# Antibody Fv mutations against a Vibrio Tsi6 domain-containing protein

The target is a Tsi6 domain-containing protein from Vibrio.

Target sequence: MLKNLLVDQIKYTIKLLDDKYKRSGEVIILEYTNMYKEVLASIENDDSNDSVKMKALRLLNLTRGYMESSSDYQQKFLDEMYKTEKLIRSF

Starting antibody Fv, the first parent sequence, numbered sequentially along each chain: VH: QVQLVQSGAEVKKPGSSVKVSCKASGGNFNPKNISWVRQAPGQGLEWMGGINRFYDTLNYAQKFQGRVTITADESTSTAYMELSSLRSEDTAVYYCARPYIVSQGLEFWGQGTLVTVSS VL: DIVMTQSPDSLAVSLGERATINCKSSQSLLSSKYGINYLAWYQQKPGQPPKLLIYWADSLQSGVPDRFSGSGSGTDFTLTISSLQAEDVAVYYCQQHSNGIYTFGQGTKVEIK

Modelled complex:
């Protein structure tokens, strides 16, 4: 179902954010990682679909926000963040 | 915080069955997201099987296929593991453990239930 | 069937020194789709249930001291304790879950020399 697809995409995006943080040490990457984990925590707690969606909406535009502060736009973690945001918009 | 509490120690005769329960206190718990792991005295960890609600899976380790049954009762938030046709080599501590949704690593463990099989 | 083999079976390390535990899988644990290694490390002290230390081969579980680290990919993995403390005396297990079932290594006992 769509919820399972979102979980898998968020997990993959968290992996890429973790890898980016190991390379860069940027606090903003850690902040994004924690925001992504909060959505999974809401799902783990069996929150309602509306509540999960409200938390997931906080992830929108993070890709754009990072790109406005970065000189390297061709990174895989950004591609996967964007895919996560697309899934959230169809949720 | 979720705490997993298991039923108490049991002494069983060969050929009988045992059913161990695992229940949460102090937080949310879906009993359809659980693994069972045993450890014989002085031995290593041995995964028996588990339910994962997020992937709709119920898997058993090949060694226990046909003897183990893992079930969940959502109304009482309780998971169960039943092992049949007990033998002396089934003497072990039996743990329930909850996979962490991010990693599927076994993050929360029950206290363990000693099952002793003796004549 | 995936077989997990740890080495050594036991080791003795002086306080403050580095401890290194190896784990080898009979098959690759690397997801080609996600680039994730489905390997975890656990610590078990006597009379206690195991404690998750490391997931995805190299990601530190929350609340675990940063002297613990994991590395490796595919079939060869390593757990490192950079400066052994007295409370680190335990048995350590690697564990895979890449094929829908979980398989533990046989364990490695770490002692103070």
């Amino acid at each position: 179902m769509l919820k399972n697809l979102l979980v898998d995409q968020i997990k993959y995006t968290i992996k890429l954010l973790d890898d980016k943080y190991k390379r860069s040490g940027e606090v903003i990457i850690l902040e994004y990682t924690n925001m992504y984990k909060e959505v999974l925590a809401s799902i783990e707690n069996d929150d309602s679909n509306d509540s999960v969606k409200m938390k997931a909406l906080r992830l929108l535009n993070l890709t754009r926000g990072y790109m406005e502060s970065s000189s390297d736009y061709q990174q895989k973690f950004l591609d996967e963040m964007y895919k996560t945001e697309k899934l959230i918009r169809s949720f | 915080q979720v705490q997993l509490v298991q039923s108490g120690a049991e002494v069983k005769k060969p050929g009988s069955s045992v059913k161990v329960s695992c229940k949460a206190s102090g937080g949310n718990f879906n009993p359809k997201n659980i693994s069972w792991v045993r450890q014989a005295p002085g031995q290593g960890l041995e995964w028996m099987g588990g339910i994962n609600r997020f992937y709709d899976t119920l898997n058993y380790a090949q060694k226990f296929q046909g003897r183990v049954t893992i079930t969940a009762d959502e109304s009482t938030s309780t998971a169960y593991m039943e092992l049949s046709s007990l033998r002396s080599e089934d003497t072990a501590v039996y743990y329930c453990a909850r996979p962490y949704i991010v990693s599927q690593g076994l993050e929360f463990w029950g206290q363990g239930t000693l099952v002793t099989v003796s004549s | 069937d995936i077989v997990m083999t740890q080495s050594p079976d036991s080791l003795a390390v002086s306080l403050g020194e580095r401890a290194t535990i190896n784990c080898k899988s009979s098959q690759s644990l690397l997801s080609s789709k996600y680039g994730i290694n489905y390997l975890a490390w656990y610590q078990q002290k006597p009379g206690q249930p195991p404690k998750l230390l490391i997931y995805w081969a190299d990601s530190l579980q929350s609340g675990v001291p940063d002297r613990f680290s994991g590395s490796g990919s595919g079939t060869d993995f390593t757990l490192t304790i950079s400066s052994l403390q007295a409370e680190d005396v335990a048995v350590y297990y690697c564990q895979q879950h890449s094929n829908g079932i979980y398989t533990f290594g046989q364990g490695t006992k770490v002692e103070i020399k």

All structures and effects below are computed, the effects from scores of the modelled interface, and none is measured by experiment.

## 1. Light-chain H97S

The first round makes the light-chain mutation H97S, in CDR-L3, and predicted binding is far weaker. The parent sequence stays as it is. Before the change, His97 has no lasting contact with the target. With Ser97 the model no longer settles on a dependable arrangement of the two proteins, so no new contacts can be read. The old contacts don't explain a drop this large.

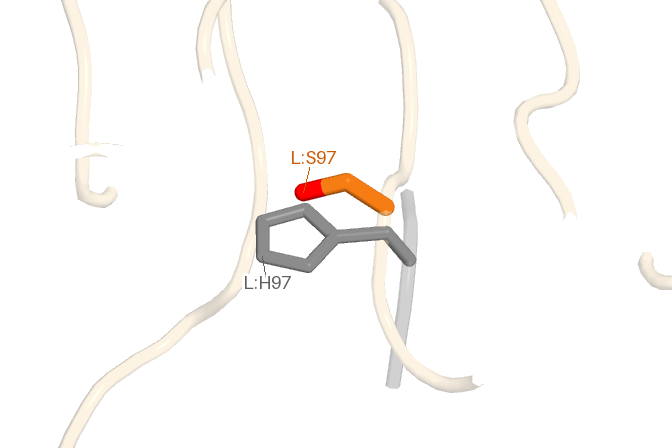
Light-chain H97S in close-up, with the old side chain in gray and the new one in orange; no target residue is close enough to be drawn in blue. Each close-up shows one of several predicted models, with close polar atoms joined by dashes; some don't hold up in repeat predictions, and the text doesn't count them.

## 2. Heavy-chain R98H and V102W

This round pairs two CDR-H3 mutations, R98H and V102W. Predicted binding is far weaker, and the parent sequence is kept. In the parent, heavy-chain Arg98 forms a salt bridge with the target's Glu44, while heavy-chain Val102 packs against the target's Leu40. The variant has no reliable modelled pose. One likely factor is that histidine carries much less positive charge than arginine at neutral pH, but tryptophan is also far bulkier than valine, and the pair can't be separated here.

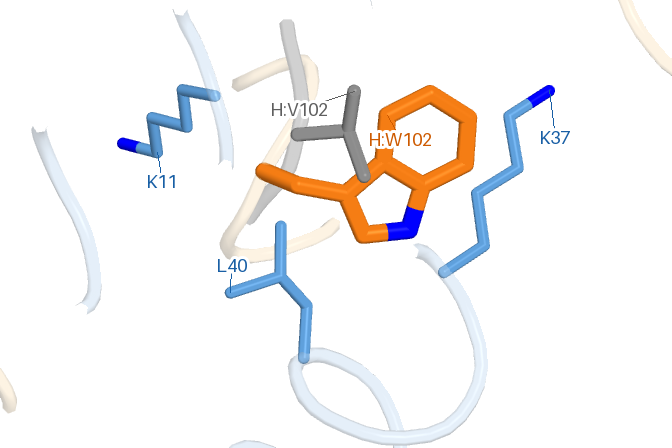
Heavy-chain V102W, shown with the target's Lys11, Lys37 and Leu40.

## 3. Heavy-chain Y55W with light-chain Y34T

Here heavy-chain Y55W, in CDR-H2, is combined with light-chain Y34T, in CDR-L1. The result is far weaker predicted binding, so the parent sequence doesn't change. Heavy-chain Tyr55 starts with hydrogen bonds to the target's Asp8 and Lys11, and light-chain Tyr34 packs on the target's Tyr12. Neither new residue can be placed with confidence. Both mutations remove a tyrosine hydroxyl, and Y34T also removes an aromatic ring, which may contribute. The round doesn't show which mutation matters more.

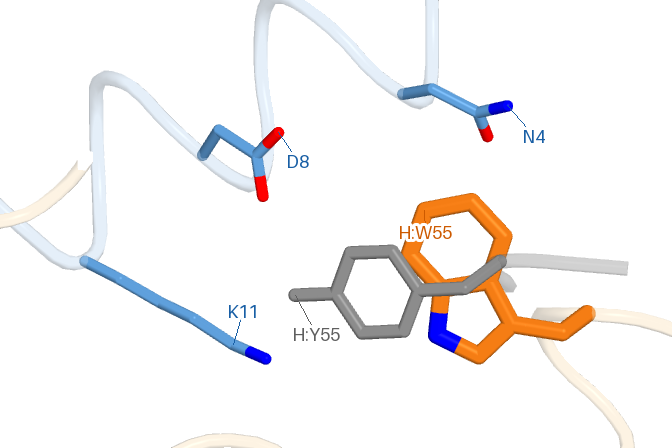
Heavy-chain Y55W, shown with the target's Asn4, Asp8 and Lys11.

## 4. Heavy-chain R98K

Heavy-chain R98K, in CDR-H3, leaves predicted binding about the same, and the parent sequence stays. Arg98 has a salt bridge with the target's Glu44, and Lys98 makes it too. That fits the chemistry, since both side chains are long and positively charged. Elsewhere, heavy-chain Asn28 loses its hydrogen bond to the backbone of the target's Asn45, with no clear predicted cost.

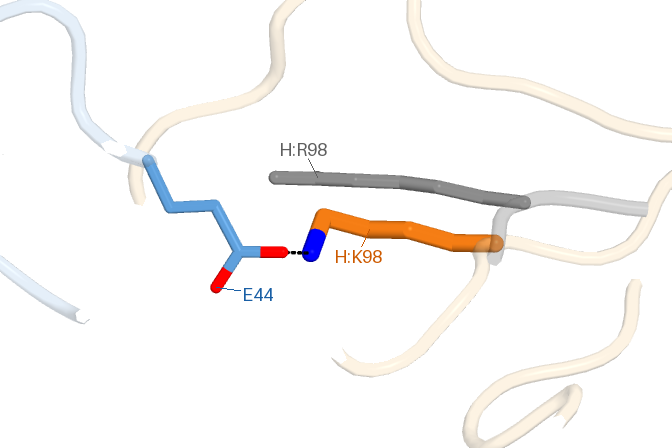
Heavy-chain R98K, shown with the target's Glu44.

## 5. Heavy-chain Q104A

With heavy-chain Q104A, in CDR-H3, predicted binding becomes far stronger, and the variant is the new parent sequence. Gln104 only grazes the target's Lys11, and Ala104 has no lasting contact at all. The differences lie elsewhere. Heavy-chain Asn30 now packs on the target's Asn45 and bonds with it twice, through its own backbone and from its side chain to the Asn45 backbone. In exchange, three heavy-chain contacts disappear: Asn28 with the Asn45 backbone, Tyr55 with Lys11, and the salt bridge from Arg98 to Glu44. This mixed exchange doesn't account for the size of the gain.

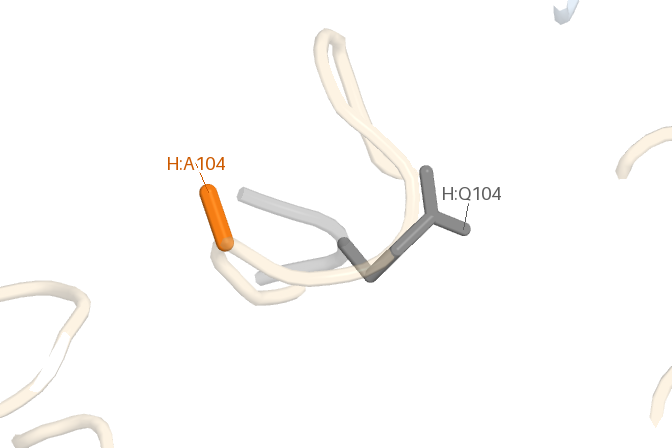
Heavy-chain Q104A, with the old binder laid onto the new pose; no target residue is close enough to be drawn.

## 6. Light-chain G35S

Light-chain G35S, in CDR-L1, makes no real difference to predicted binding, and the parent sequence carries on unchanged. Gly35 sits at the edge of the contact area, brushing the target's Lys15, and Ser35 does the same. Serine adds only a small polar group, which appears to find no firm partner here.

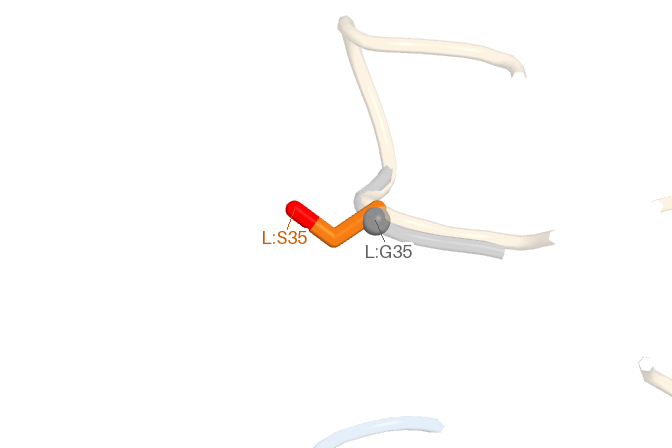
Light-chain G35S; no target residue is close enough to be drawn.

## 7. Heavy-chain R53W

Swapping a charged side chain for a large aromatic one, heavy-chain R53W in CDR-H2 gives predicted binding about equal to before. The parent sequence keeps Arg53, which both packs on the target's Asp46 and forms a salt bridge with it. Trp53 still packs there but has no charge to offer. Nearby, heavy-chain Phe54 gains packing on the target's Asn4. The broad surface of tryptophan may make up for the lost salt bridge.

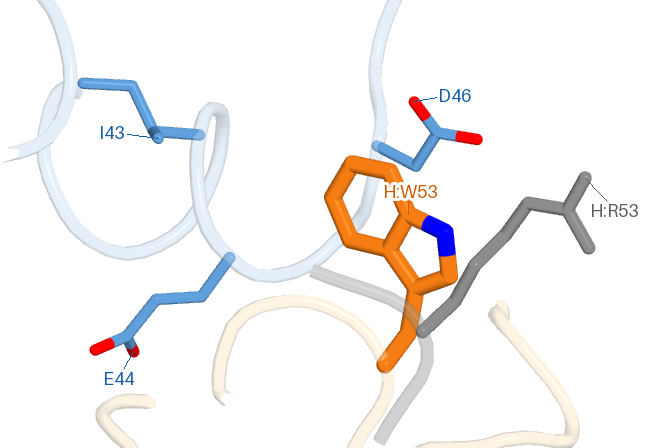
Heavy-chain R53W, shown with the target's Ile43, Glu44 and Asp46.

## 8. Heavy-chain Y100K

Heavy-chain Y100K, in CDR-H3, makes predicted binding far weaker, and the parent sequence is retained. Tyr100 packs on the target's Lys37 and Ala41. For Lys100 the model gives no trustworthy placement. A plausible reason is charge: the mutation replaces an aromatic ring with a positive group in a spot next to the target's own Lys37.

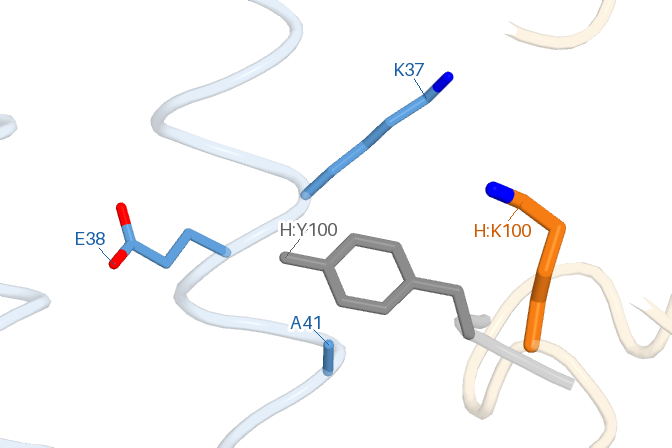
Heavy-chain Y100K, with the variant laid onto the earlier design's pose, shown with the target's Lys37, Glu38 and Ala41.

## 9. Heavy-chain F29I with light-chain Y55F

Heavy-chain F29I, in CDR-H1, is tested together with light-chain Y55F, a framework position. Predicted binding is far weaker, and the parent sequence remains. Heavy-chain residue 29 lightly touches the target's Asn45 before and after. Light-chain Tyr55 changes more: it hydrogen-bonds to the target's Asp18 and Lys37 and packs on Asp18, whereas Phe55 only skims Lys37. Phenylalanine lacks the hydroxyl, which probably explains the lost bonds.

Other contacts move as well. Heavy-chain Tyr55 gains a hydrogen bond to the target's Lys11, but light-chain Ile36 and Trp56 stop packing on that lysine, and light-chain Asp58 comes close to the like-charged Asp18. The share due to each mutation is unknown.

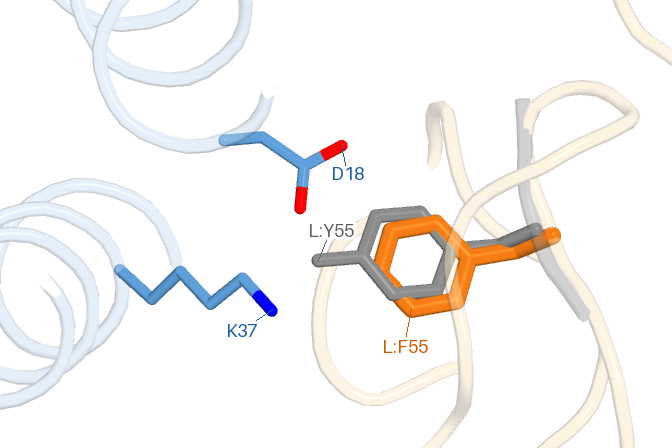
Light-chain Y55F, shown with the target's Asp18 and Lys37.

## 10. Heavy-chain R53K with light-chain H97S

This round joins heavy-chain R53K to light-chain H97S, the latter already tried alone in round 1. Predicted binding is stronger, and the double mutant becomes the parent sequence. Lys53 keeps both the packing and the salt bridge with the target's Asp46, as expected for another long, positive side chain. Residue 97 has no lasting target contact as either histidine or serine.

Around them, heavy-chain Asn33 gains a hydrogen bond to the target's Asn45, Asn52 gains one to the backbone of Glu44, and Phe54 now packs on Asp46. Heavy-chain Asn30 loses its packing on Asn45 and its backbone hydrogen bond there. The gain can't be assigned to either mutation. H97S evidently behaves differently in this context, for reasons the contacts don't reveal.

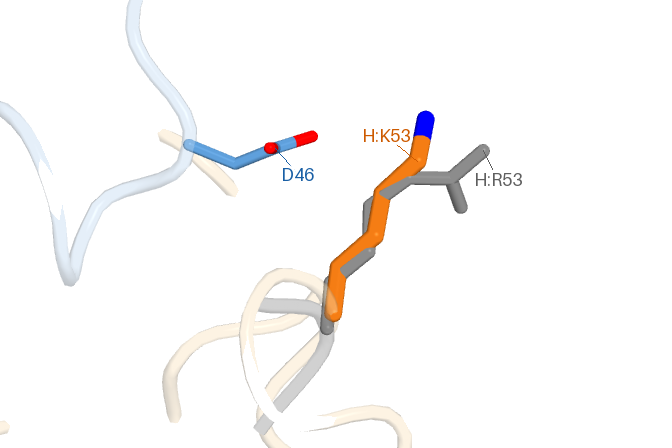
Heavy-chain R53K, shown with the target's Asp46.

## 11. Heavy-chain F54V with light-chain I36A

Heavy-chain F54V, in CDR-H2, and light-chain I36A, in CDR-L1, both shorten a hydrophobic side chain. Predicted binding is far weaker, and the parent sequence stands. Phe54 packs on five target residues, Lys3, Val7, Ile43, Glu44 and Asp46, but Val54 reaches only Glu44. Light-chain Ile36 packs on the target's Lys11 and Lys15, while Ala36 merely grazes Lys15. Smaller side chains probably cover less surface at both sites. Heavy-chain Asn52 and Tyr55 also lose their contacts with Glu44. The two mutations share the result.

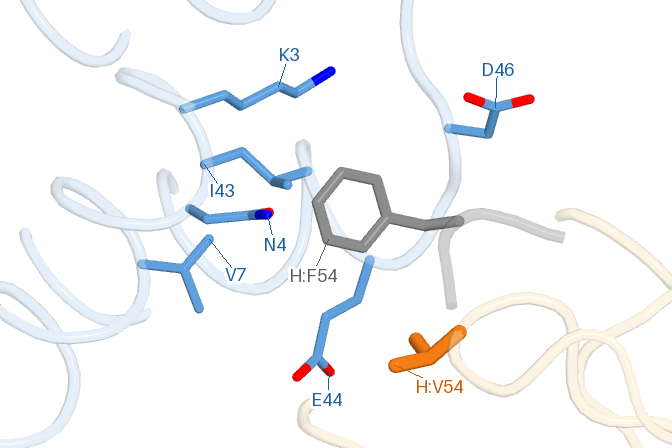
Heavy-chain F54V, shown with the target's Lys3, Asn4, Val7, Ile43, Glu44 and Asp46.

## 12. Heavy-chain F54T and V102K

The next pair is heavy-chain F54T, in CDR-H2, and V102K, in CDR-H3. Again predicted binding is far weaker, and the parent sequence is unchanged. Thr54 only brushes the target's Glu44, giving up the wide packing of Phe54; it is smaller and more polar, a poor match for Val7 and Ile43. Lys102, by contrast, keeps Val102's packing and backbone hydrogen bond to Glu44 and adds a side-chain bond to the Glu44 backbone.

Heavy-chain Asn30, Asn52 and Tyr55 each lose a hydrogen bond to the target, while light-chain Ser59 gains packing on Asp18. The contacts point towards position 54, but the pairing leaves this open.

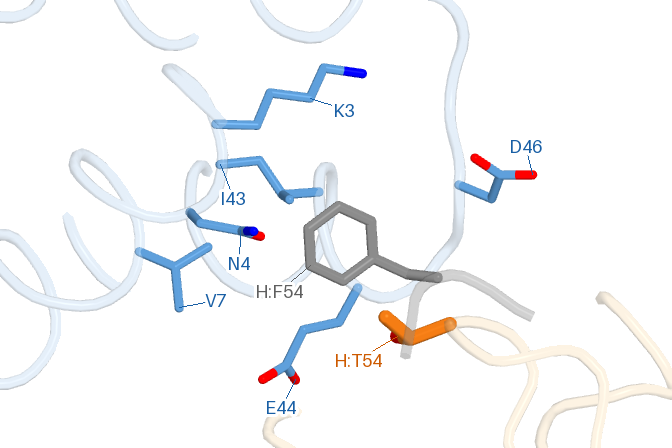
Heavy-chain F54T, shown with the target's Lys3, Asn4, Val7, Ile43, Glu44 and Asp46.

## 13. Heavy-chain Y55W with light-chain Y34R

Heavy-chain Y55W returns, now alongside light-chain Y34R. Predicted binding is far weaker, and the parent sequence holds. In this parent, heavy-chain Tyr55 hydrogen-bonds to the target's Glu44 and packs on it; Trp55 has no steady contact.

Light-chain Tyr34 bonds to the target's Asp8 and packs on Asp8, Lys11 and Tyr12. Arg34 builds a new network, with salt bridges to Asp8 and Glu80 and a hydrogen bond to Gln9, and still packs on Tyr12. These opposite-charge contacts suit arginine, yet they don't rescue the pair. Heavy-chain Asn52 and Phe54 also lose contacts, although Arg98 gains a hydrogen bond to Asn45.

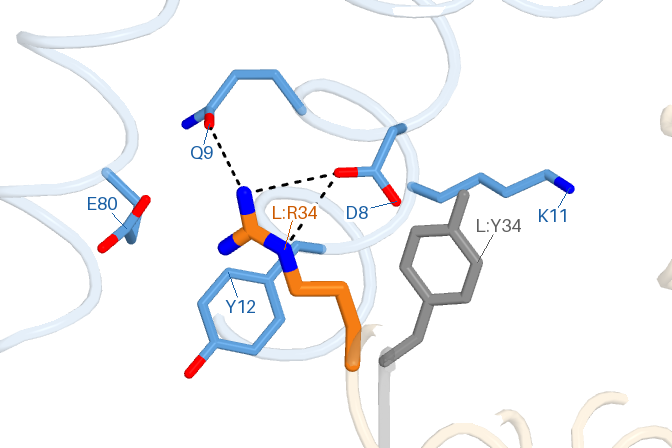
Light-chain Y34R, shown with the target's Asp8, Gln9, Lys11, Tyr12 and Glu80.

## 14. Heavy-chain F54V with light-chain Y38I

F54V comes back in the heavy chain, this time with light-chain Y38I in CDR-L1. Predicted binding is far weaker, so the parent sequence is not replaced. Phe54 has the same broad packing as in round 11, whereas light-chain Tyr38 only lightly touches the target's Lys11. No dependable pose emerges for the variant. Losing the bulk of Phe54 is a reasonable suspect, but Y38I can't be excluded.

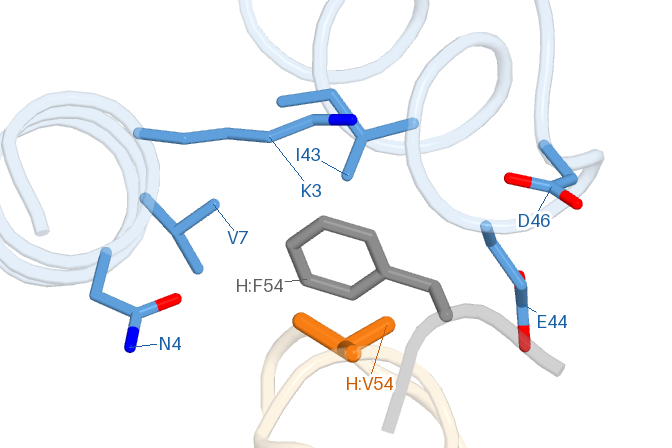
Heavy-chain F54V, shown with the target's Lys3, Asn4, Val7, Ile43, Glu44 and Asp46.

## 15. Light-chain Y55G

Light-chain Y55G, at the framework position seen in round 9, now stands alone. Predicted binding is weaker, though not drastically, and the parent sequence stays. Tyr55 hydrogen-bonds to the target's Asp18 and Lys37 and packs on both. Gly55, with no side chain to reach them, has no steady contact, which likely accounts for some of the loss.

Packing also thins elsewhere: heavy-chain Phe54 leaves Asp46, heavy-chain Ile101 leaves Ala41, and light-chain Tyr34 leaves Tyr12. Heavy-chain Arg98 gains a hydrogen bond to Asn45.

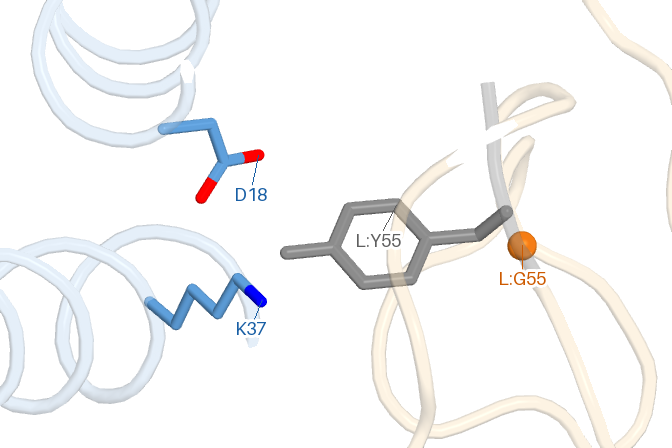
Light-chain Y55G, shown with the target's Asp18 and Lys37.

## 16. Heavy-chain Y100H and I101Q

Two neighbours in CDR-H3 change together, heavy-chain Y100H and I101Q. Predicted binding is far weaker, and the parent sequence is kept. Tyr100 packs on the target's Lys37 and Ala41, and Ile101 packs on those two and Leu40. The variant's pose is too uncertain to read. Glutamine is polar and probably suits Leu40 and Ala41 less well than isoleucine, but the effect of each mutation remains unresolved.

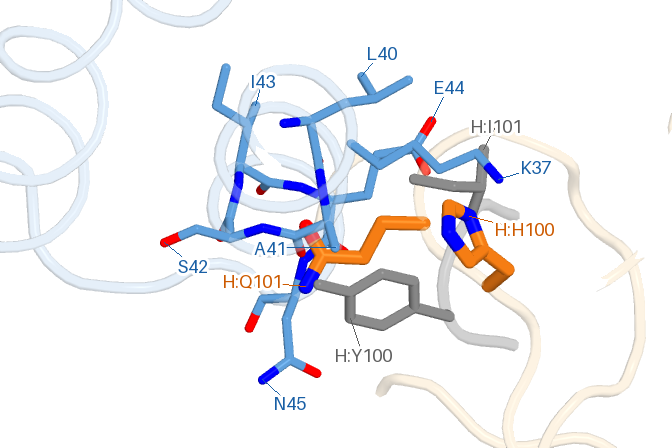
Heavy-chain Y100H and I101Q, with the variant laid onto the earlier design's pose, shown with the target's Lys37, Leu40, Ala41, Ser42, Ile43, Glu44 and Asn45.

## 17. Heavy-chain Y55W

Heavy-chain Y55W is now made by itself, and predicted binding is far weaker. The parent sequence stays. Tyr55 loses both its hydrogen bond to the target's Glu44 and its packing there, and Trp55 finds no steady replacement. Tryptophan is larger and has no hydroxyl, so it may simply not fit this role. Heavy-chain Phe54 also leaves Asp46 and light-chain Tyr34 leaves Lys11, while heavy-chain Arg98 gains a bond to Asn45 and light-chain Ser59 packs on Asp18.

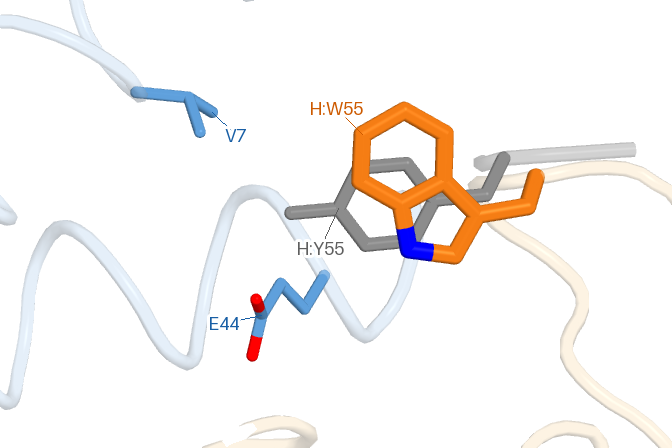
Heavy-chain Y55W, shown with the target's Val7 and Glu44.

## The best design

The best design is the parent sequence set in round 10. It carries heavy-chain R53K and Q104A and light-chain H97S, and its predicted binding is far stronger than the starting antibody's.

Final sequence: VH: QVQLVQSGAEVKKPGSSVKVSCKASGGNFNPKNISWVRQAPGQGLEWMGGINKFYDTLNYAQKFQGRVTITADESTSTAYMELSSLRSEDTAVYYCARPYIVSAGLEFWGQGTLVTVSS VL: DIVMTQSPDSLAVSLGERATINCKSSQSLLSSKYGINYLAWYQQKPGQPPKLLIYWADSLQSGVPDRFSGSGSGTDFTLTISSLQAEDVAVYYCQQSSNGIYTFGQGTKVEIK

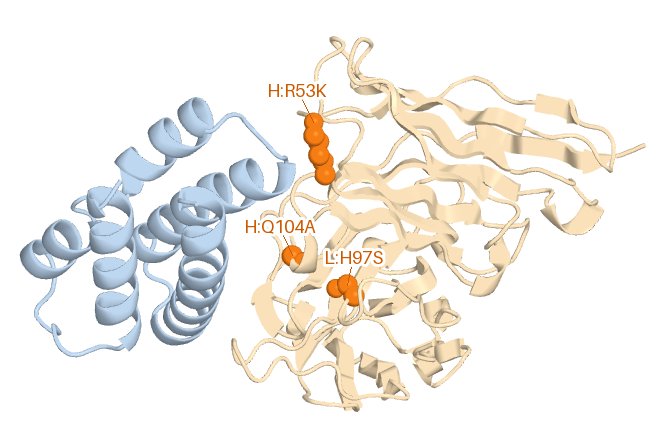
The whole final complex, with the target in pale blue, the binder in pale orange, and the side chains that differ from the start as orange spheres.

## What this target wants from a binder

The predictions favor a binder that covers a helical surface where acids and lysines surround a small hydrophobic patch.

In the heavy chain, the clearest need is tyrosine at 55, beside the target's Glu44; tryptophan fails there even alone. Tyrosine at 100 also looks important against Lys37 and Ala41, and lysine is best avoided. Position 54 appears to want a large aromatic side chain over Val7 and Ile43, since valine and threonine both do badly, though always with a second mutation. Ile101 suits Leu40 and Ala41, but its replacement is tested only in a pair, as are those of Val102.

Position 53, facing Asp46, is more forgiving: arginine and tryptophan score alike, and lysine sits in the best design. Position 98 accepts arginine or lysine. At 104, small alanine is favored over glutamine.

In the light chain, Tyr55 is worth keeping for its bonds to Asp18 and Lys37. Tyr34 and Ile36 make good contacts, but no round isolates them. Lys33 and Asp58 form salt bridges with Asp8 and with Lys15 and Lys22, a sensible match of charges that remains untested. Serine at 97 depends on its context, so it is no general rule.